Client: The target is the Asp23/Gls24 family envelope stress response protein from Eubacteriales.

Target sequence: MENNNIGKINISDDVIATIASKATCEVEHVCSLSAGIGSNITDLLGVKNFNKPIKIESSEEGCIIDIYVDIEYGSKIDKVGYDIQSSVKTAVEEMTDIHVIQVNVYVKGVKEAPKANK

Starting minibinder sequence: SVLRVTVDLGDYELRITRVGDEPARGVLEPKPGFPPPTQVGPNTLEVTARDPDGRRRRLRFVRLSENEFMLLRLN

Structure prediction before any mutation:
Amino acid sequence: MENNNIGKINISDDVIATIASKATCEVEHVCSLSAGIGSNITDLLGVKNFNKPIKIESSEEGCIIDIYVDIEYGSKIDKVGYDIQSSVKTAVEEMTDIHVIQVNVYVKGVKEAPKANK
Amino acid sequence: SVLRVTVDLGDYELRITRVGDEPARGVLEPKPGFPPPTQVGPNTLEVTARDPDGRRRRLRFVRLSENEFMLLRLN
Repeated sequence: MENNNIGKINISDDVIATIASKATCEVEHVCSLSAGIGSNITDLLGVKNFNKPIKIESSEEGCIIDIYVDIEYGSKIDKVGYDIQSSVKTAVEEMTDIHVIQVNVYVKGVKEAPKANK
Repeated sequence: SVLRVTVDLGDYELRITRVGDEPARGVLEPKPGFPPPTQVGPNTLEVTARDPDGRRRRLRFVRLSENEFMLLRLN
């Protein structure tokens, strides 16, 4: 029974992932979270949670967040990565009591900016 | 703190890391079976990699300074 800890409420990984997702998409030059390419494959296989764009590993010390994104060609990659780390850590820690140990950024695609006539 | 960004370019992988206040390191490595990147300028590497649409893309990995890197698509 998942309710053995009556009187305590654990923040679910889905809540952390939702906060992290919003924070990531607010960063300049992030095109999107990497769409669940595996979601298209898992629709054929009937499995829905394989290639989620955000993975959470929790421990007593806090959590580690892995984020899979697409970014724009021509952006300063290290700055975009840093901005994602900073935005996500701030948002998760401010909206929950959870400490963020590390944010890792994996760019799975590099794309043209929207509104193509740059 | 540690900055770690990994970019999957299909035939190649780009990794950018920075530990604390040290200069960032950028490494562009071929996957098995693909040639090393070509240096086309003092701070610029070029590769040809196949994108998901199957098109051959000429990409340039450019170091702008000790801590700034860009990836450009030429075609």

Consultant: All structures and binding changes here are computed predictions, not observations.

Client: Suppose someone swaps in glutamate in place of the binder's Phe69. Is that an upgrade?

Consultant: No, a large predicted downgrade. Phe69's backbone hydrogen-bonds to target Ile77 and Asp78, while the variant has no reliable placement. Glutamate could make those backbone bonds too, so the likely trouble is losing the ring or adding negative charge near Asp78. The starting design remains our reference, the best so far.

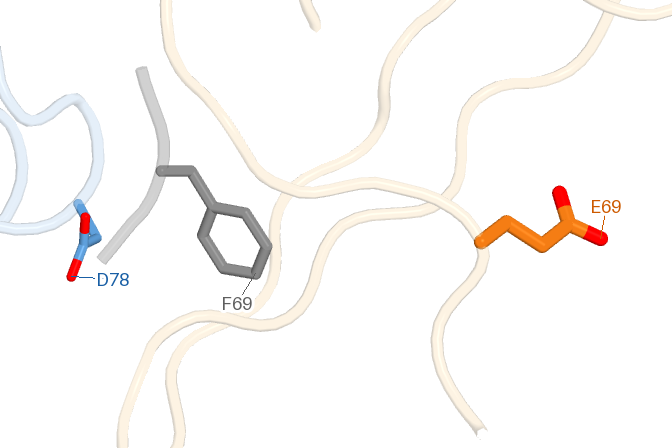
Glutamate (orange) in place of Phe69 (gray), overlaid on the earlier pose, with target Asp78 (blue). The close-ups each come from a single predicted structure, whose polar contacts are dashed; only those that persist from model to model count as bonds in the text.

Client: Do methionine in place of Val7 and glutamate in place of Asp8 strengthen or weaken the complex?

Consultant: They are predicted to weaken it. On the binder's first strand, Val7 rests against target Val107, while Asp8 pairs with that residue's backbone and forms a salt bridge with target Lys108. The variant's position is uncertain. Longer side chains may fit poorly, but neither can be blamed individually.

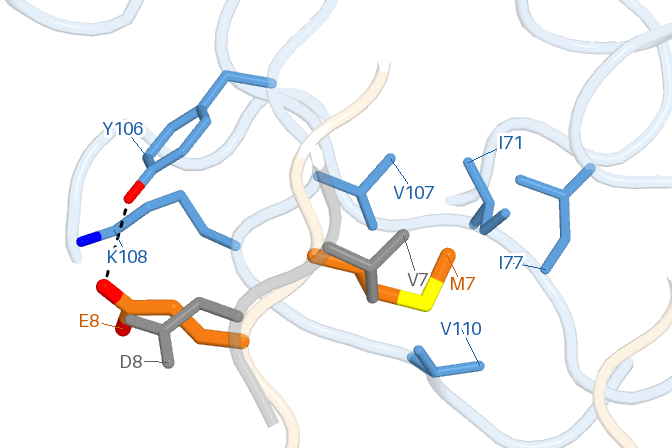
Methionine and glutamate in place of Val7 and Asp8, with target Val107 and Lys108.

Client: What consequence do tyrosine in place of Asp8 and lysine in place of Ile16 have?

Consultant: Predicted binding becomes much weaker, with no dependable arrangement. Tyrosine cannot keep the salt bridge to target Lys108, and lysine replaces a second-strand hydrophobic contact with target Ile77. This variant cannot separate those effects.

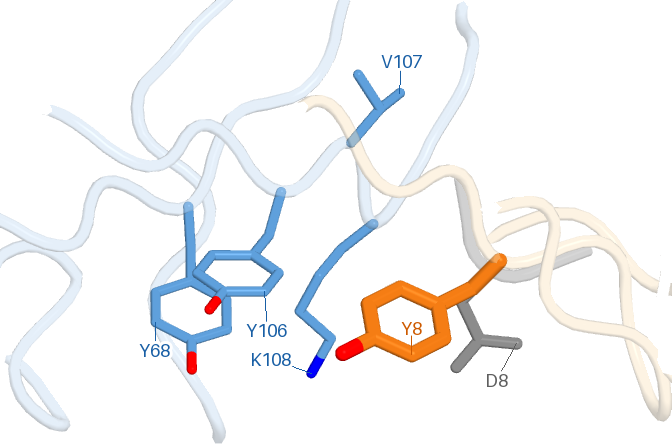
Tyrosine in place of Asp8, with target Tyr106, Val107 and Lys108.

Client: Suppose the binder gets tyrosines in place of Val5 and Val7, and asparagine in place of Arg18. What happens?

Consultant: Binding is expected to weaken greatly. The valines sit against target Val105 and Val107, while Arg18 only grazes target Asp78. No convincing complex emerges, perhaps because two bulky rings crowd the paired strands, though losing arginine could also matter.

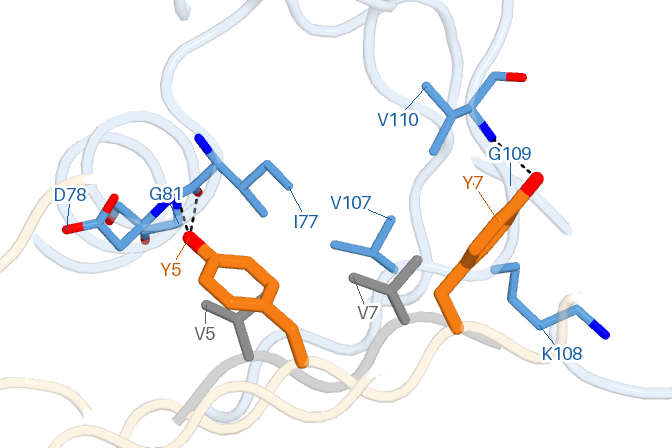
Tyrosines in place of Val5 and Val7, with target Ile77, Val107 and Val110.

Client: Say I introduce just phenylalanine in place of Val7. What happens to binding?

Consultant: Predicted binding decreases, and the contact with target Val107 gives way to an uncertain placement. Every larger residue tried here belongs to a losing variant, suggesting that compact, strand-favoring valine suits the space.

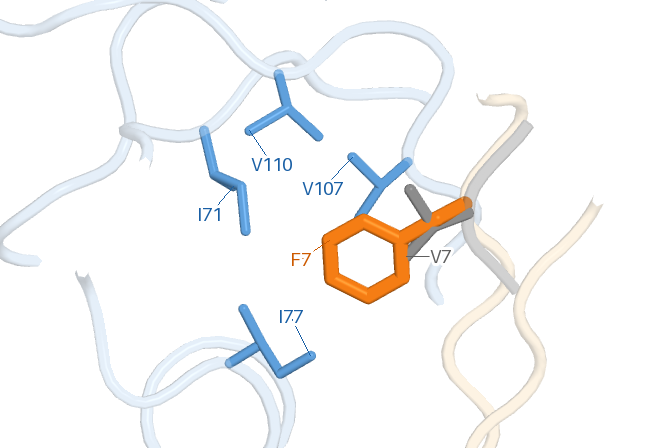
Phenylalanine in place of Val7, with target Ile71, Ile77, Val107 and Val110.

Client: Is the variant with asparagine in place of the binder's Leu71 preferred over the reference?

Consultant: No, the reference is predicted to bind far better. Leu71, on the seventh strand, nestles against target Tyr73 and Val110 and pairs with target Gly74's backbone. The variant finds no clear fit, plausibly because a polar amide serves that hydrophobic patch poorly.

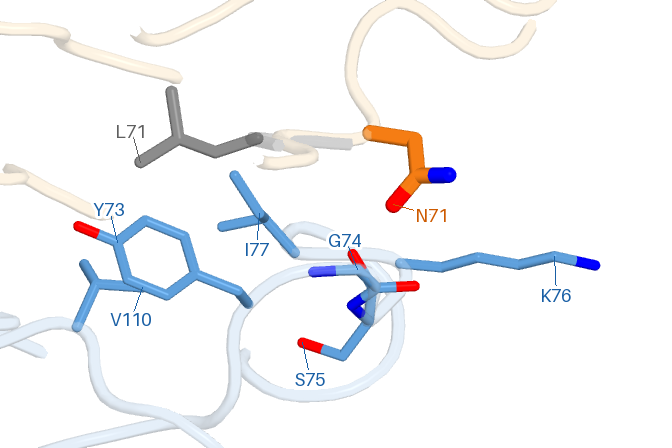
Asparagine in place of Leu71, overlaid on the earlier pose, with target Tyr73, Gly74 and Val110.

Client: Suppose someone swaps in lysine in place of Met70 and glutamate in place of Leu72. Is that an upgrade?

Consultant: Yes, a predicted upgrade, and both enter the reference. Met70 lies against target Gly74, Ser75 and Lys76, whereas lysine only brushes that region. Position 72 makes little contact before or after. Elsewhere, binder Asp8 gains packing against target Lys108. Charged residues may suit these possibly exposed positions, but the local contacts don't explain the gain.

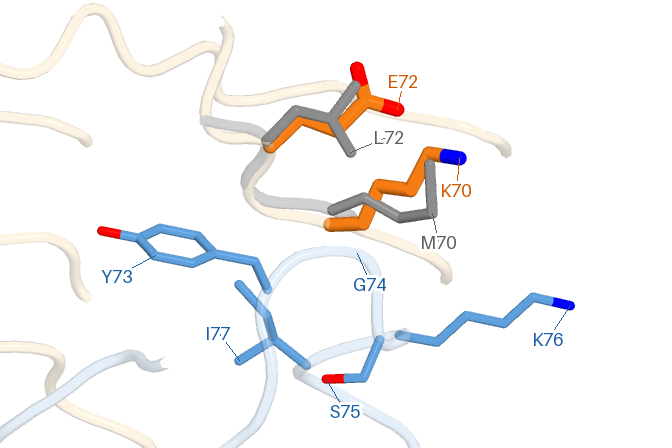
Lysine and glutamate in place of Met70 and Leu72, with target Tyr73 through Ile77.

Client: Do lysines in place of Arg4, Ile16 and Leu59 strengthen or weaken the complex?

Consultant: They strengthen the modelled complex greatly, and all three join the reference. Lys4 keeps arginine's backbone pairing with target Val105, adds pairing with Val107 and lies against Tyr106. Position 16 trades packing against target Ile77 for a salt bridge with Asp78. Lys59 retains leucine's contact with target Tyr73 and adds a hydrogen bond to it.

The first strand seems to shift, too. Binder Val2 gives up its bond to target Gln102 for bonds to Asn104 and Val105, and binder Leu3 loses its packing against target Gly81 and Tyr82. No single lysine earns the credit, and Lys16 also appears in an earlier losing variant, so context probably matters.

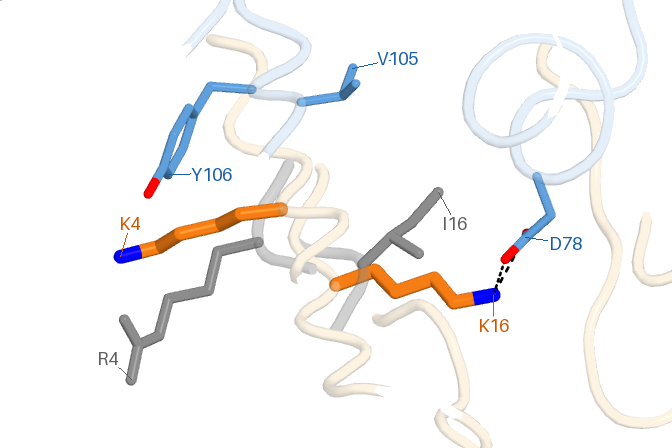
Lysines in place of Arg4 and Ile16, with the old binder overlaid on the new pose beside target Asp78, Val105 and Tyr106.

Client: What consequence do alanines in place of Val2 and Arg73, plus aspartate in place of Glu72, have?

Consultant: Computed binding becomes much weaker, with no trustworthy placement. Val2 packs against target Asn104, and Arg73 lies against target Tyr73 while forming a salt bridge with Glu112. Trimming them probably sacrifices those side-chain contacts. Glu72 hardly meets the target, but its substitution may contribute.

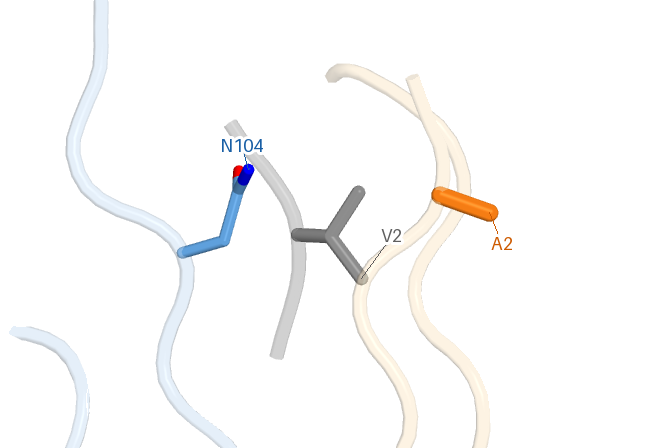
Alanine in place of Val2, overlaid on the earlier pose, with target Asn104.

Client: Suppose lysine goes in place of Leu3 and serine in place of Glu68. What happens?

Consultant: Binding is expected to weaken sharply. In the reference, Leu3 contacts target Asp78 and Val105, and Glu68 hydrogen-bonds to the backbone of target Ile77, Asp78 and Lys79, at the start of a helix. The variant has no settled position. Lysine may bury a charge, and serine may be too short to cap that helix.

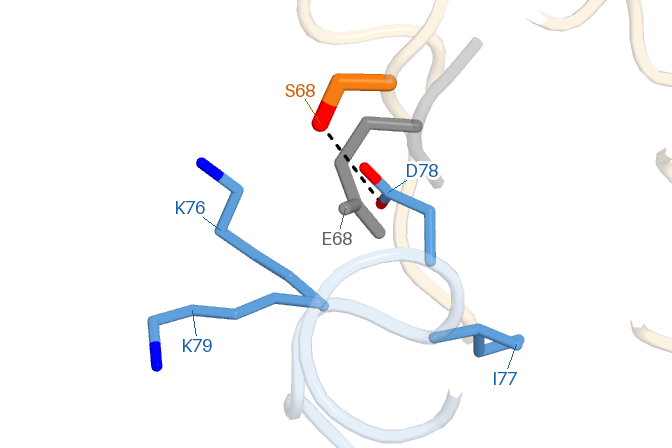
Serine in place of Glu68, with target Lys76 through Lys79.

Client: Say I introduce glutamine in place of Glu68, tyrosine in place of Leu71 and lysine in place of Arg73. What happens?

Consultant: Predicted binding decreases steeply, leaving the arrangement unresolved. Glutamine lacks the charge that suits a helix start, tyrosine may crowd target Tyr73 and Val110, and lysine may pair less well with target Glu112. Any of these could be responsible.

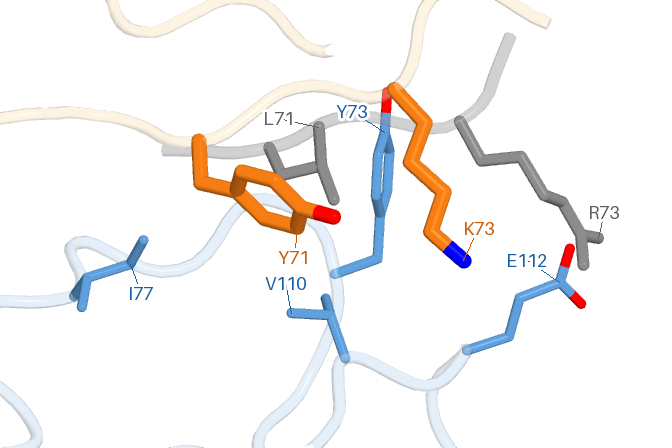
Tyrosine and lysine in place of Leu71 and Arg73, with target Tyr73, Val110 and Glu112.

Client: Is the variant with glutamate in place of Lys70 preferred over the reference?

Consultant: No, the reference binds far better in the predictions. Lys70 now rests against target Gly74, while the variant cannot be placed reliably. That contact doesn't explain such a loss. Since methionine and lysine are both tolerated, negative charge may be the problem.

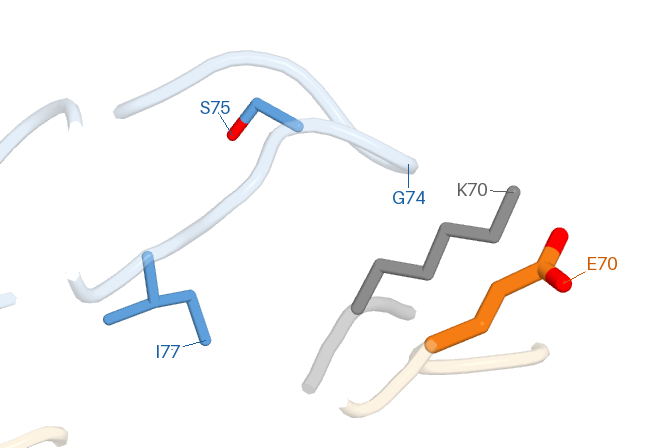
Glutamate in place of Lys70, with target Gly74, Ser75 and Ile77.

Client: Suppose someone swaps in threonine in place of Ser1 and leucine in place of Asn67. Is that an upgrade?

Consultant: No, a large computed downgrade, without a well-defined complex. Both are loop residues: Ser1 skims target Gln85 and Gln102 through Asn104, and Asn67 grazes target Asp78. Such light contacts leave the result unexplained.

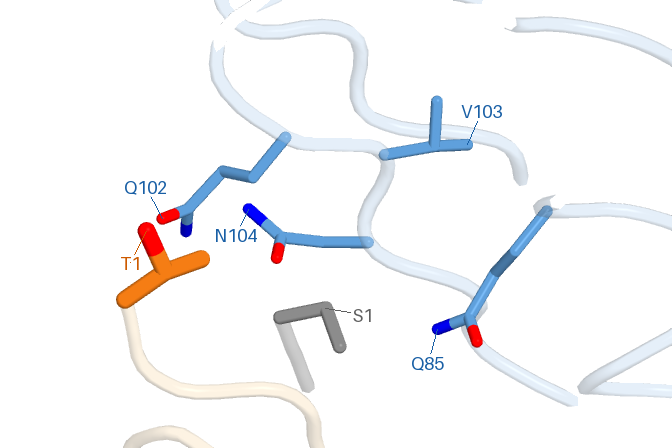
Threonine in place of Ser1, overlaid on the earlier pose, with target Gln85 and Gln102 through Asn104.

Client: Does lysine in place of Glu68 strengthen or weaken the complex?

Consultant: It weakens the predicted complex severely, and no clear binding position remains. Glu68 sits near the like charge of target Asp78, but its bonds to the helix backbone apparently outweigh that repulsion. The exposed backbone NH groups at a helix start favor an acceptor, which lysine's side chain lacks.

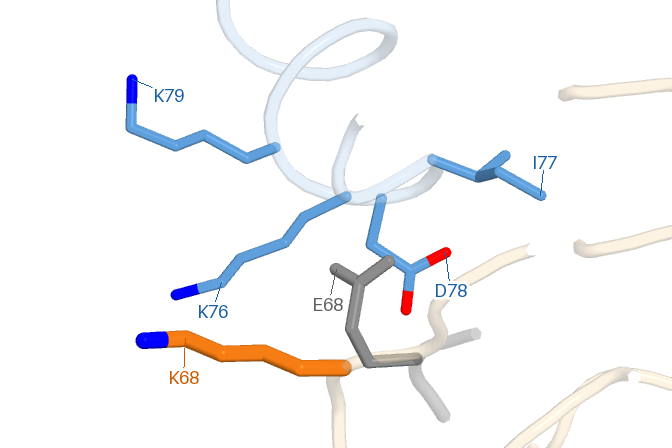
Lysine in place of Glu68, with target Lys76 through Lys79.

Client: What consequence does leucine in place of Lys4 have?

Consultant: Modelled binding becomes much weaker, and the placement doubtful. Leucine could in principle keep the backbone bonds to target Val105 and Val107, so its branched side chain may lie less well along target Tyr106.

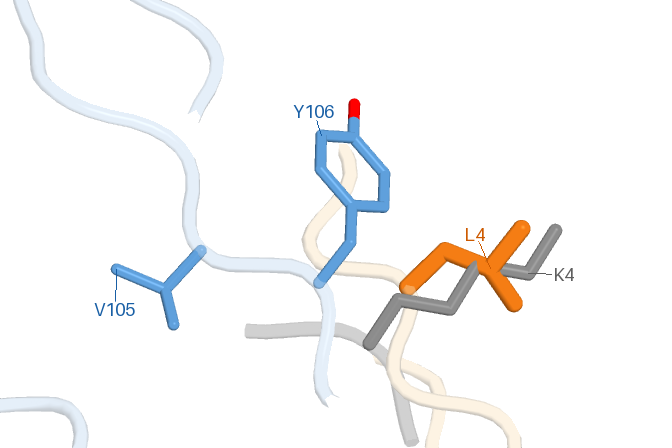
Leucine in place of Lys4, overlaid on the earlier pose, with target Val105 and Tyr106.

Client: Suppose isoleucine goes in place of Lys4 and arginine in place of Lys16. What happens?

Consultant: Binding is expected to weaken greatly. Arg16 preserves the salt bridge with target Asp78, but Ile4 loses target Tyr106 and Val107, keeping only Val105. Binder Val2 releases target Asn104 and Val105, while binder Thr6 and Asp8 resume their starting backbone pairings. The strand seems to slip back. Alongside the leucine result, this implicates position 4 without clearing Arg16.

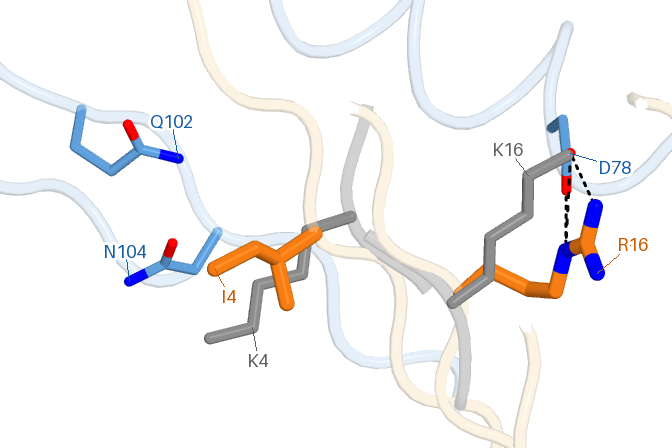
Isoleucine and arginine in place of Lys4 and Lys16, with the old binder overlaid on the new pose beside target Asp78, Gln102 and Asn104.

Client: Say I introduce arginine in place of Glu29. What happens to binding?

Consultant: Predicted binding increases, making this the reference. Neither residue, on the third strand, touches the target steadily. Elsewhere, binder Leu3, Lys16 and Lys70 gain packing against target Gly81, Asp78 and Lys76, respectively. The effect is presumably indirect.

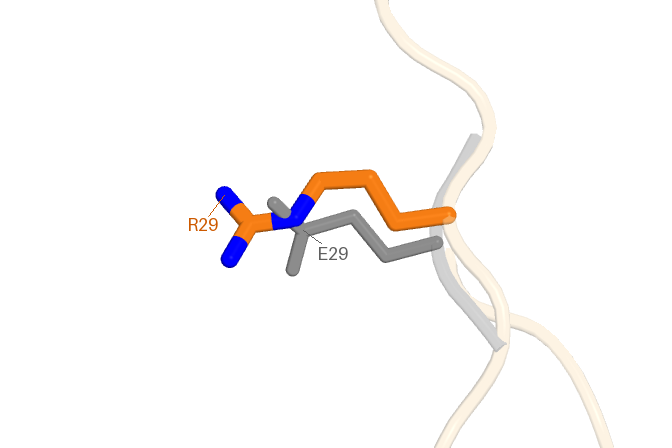
Arginine in place of Glu29, with no target residue close enough to draw.

Client: Which design is best overall?

Consultant: That last variant, predicted to bind far better than the start. It carries lysines at positions 4, 16, 59 and 70, plus Arg29 and Glu72.

Final sequence: SVLKVTVDLGDYELRKTRVGDEPARGVLRPKPGFPPPTQVGPNTLEVTARDPDGRRRRKRFVRLSENEFKLERLN

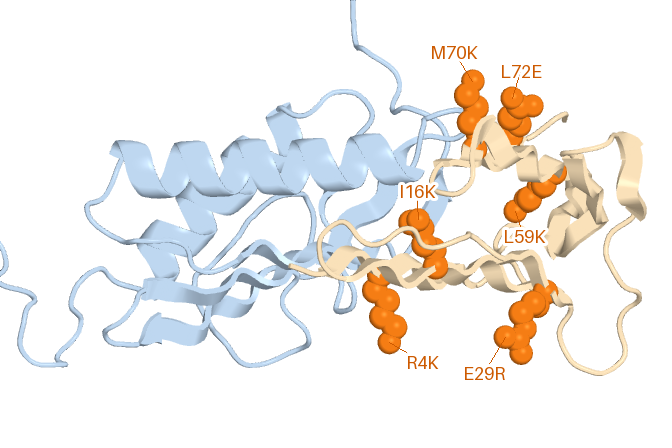
The final complex, with the target pale blue, the binder pale orange and side chains differing from the start as orange spheres.

Client: What does this target want from a binder?

Consultant: The predictions favor two backbone-paired stretches. The binder's first strand follows target Val105 through Val107, preferring lysine at 4 beside target Tyr106 and compact valine at 7. Hydrophobic residues at 2, 3 and 5 look useful, though that evidence comes from combined substitutions.

The seventh strand does best with glutamate at 68 capping the target helix, phenylalanine at 69 against target Ile77, and leucine at 71 against target Tyr73 and Val110. Around these, the best design uses Lys16 and Arg18 to pair with target Asp78, Lys59 to bond with target Tyr73, and Arg73 to reach target Glu112.

The predictions disfavor branched hydrophobic residues at binder position 4, bulk at 7, positive charge at 68, negative charge at 69 or 70, and a small polar residue at 71.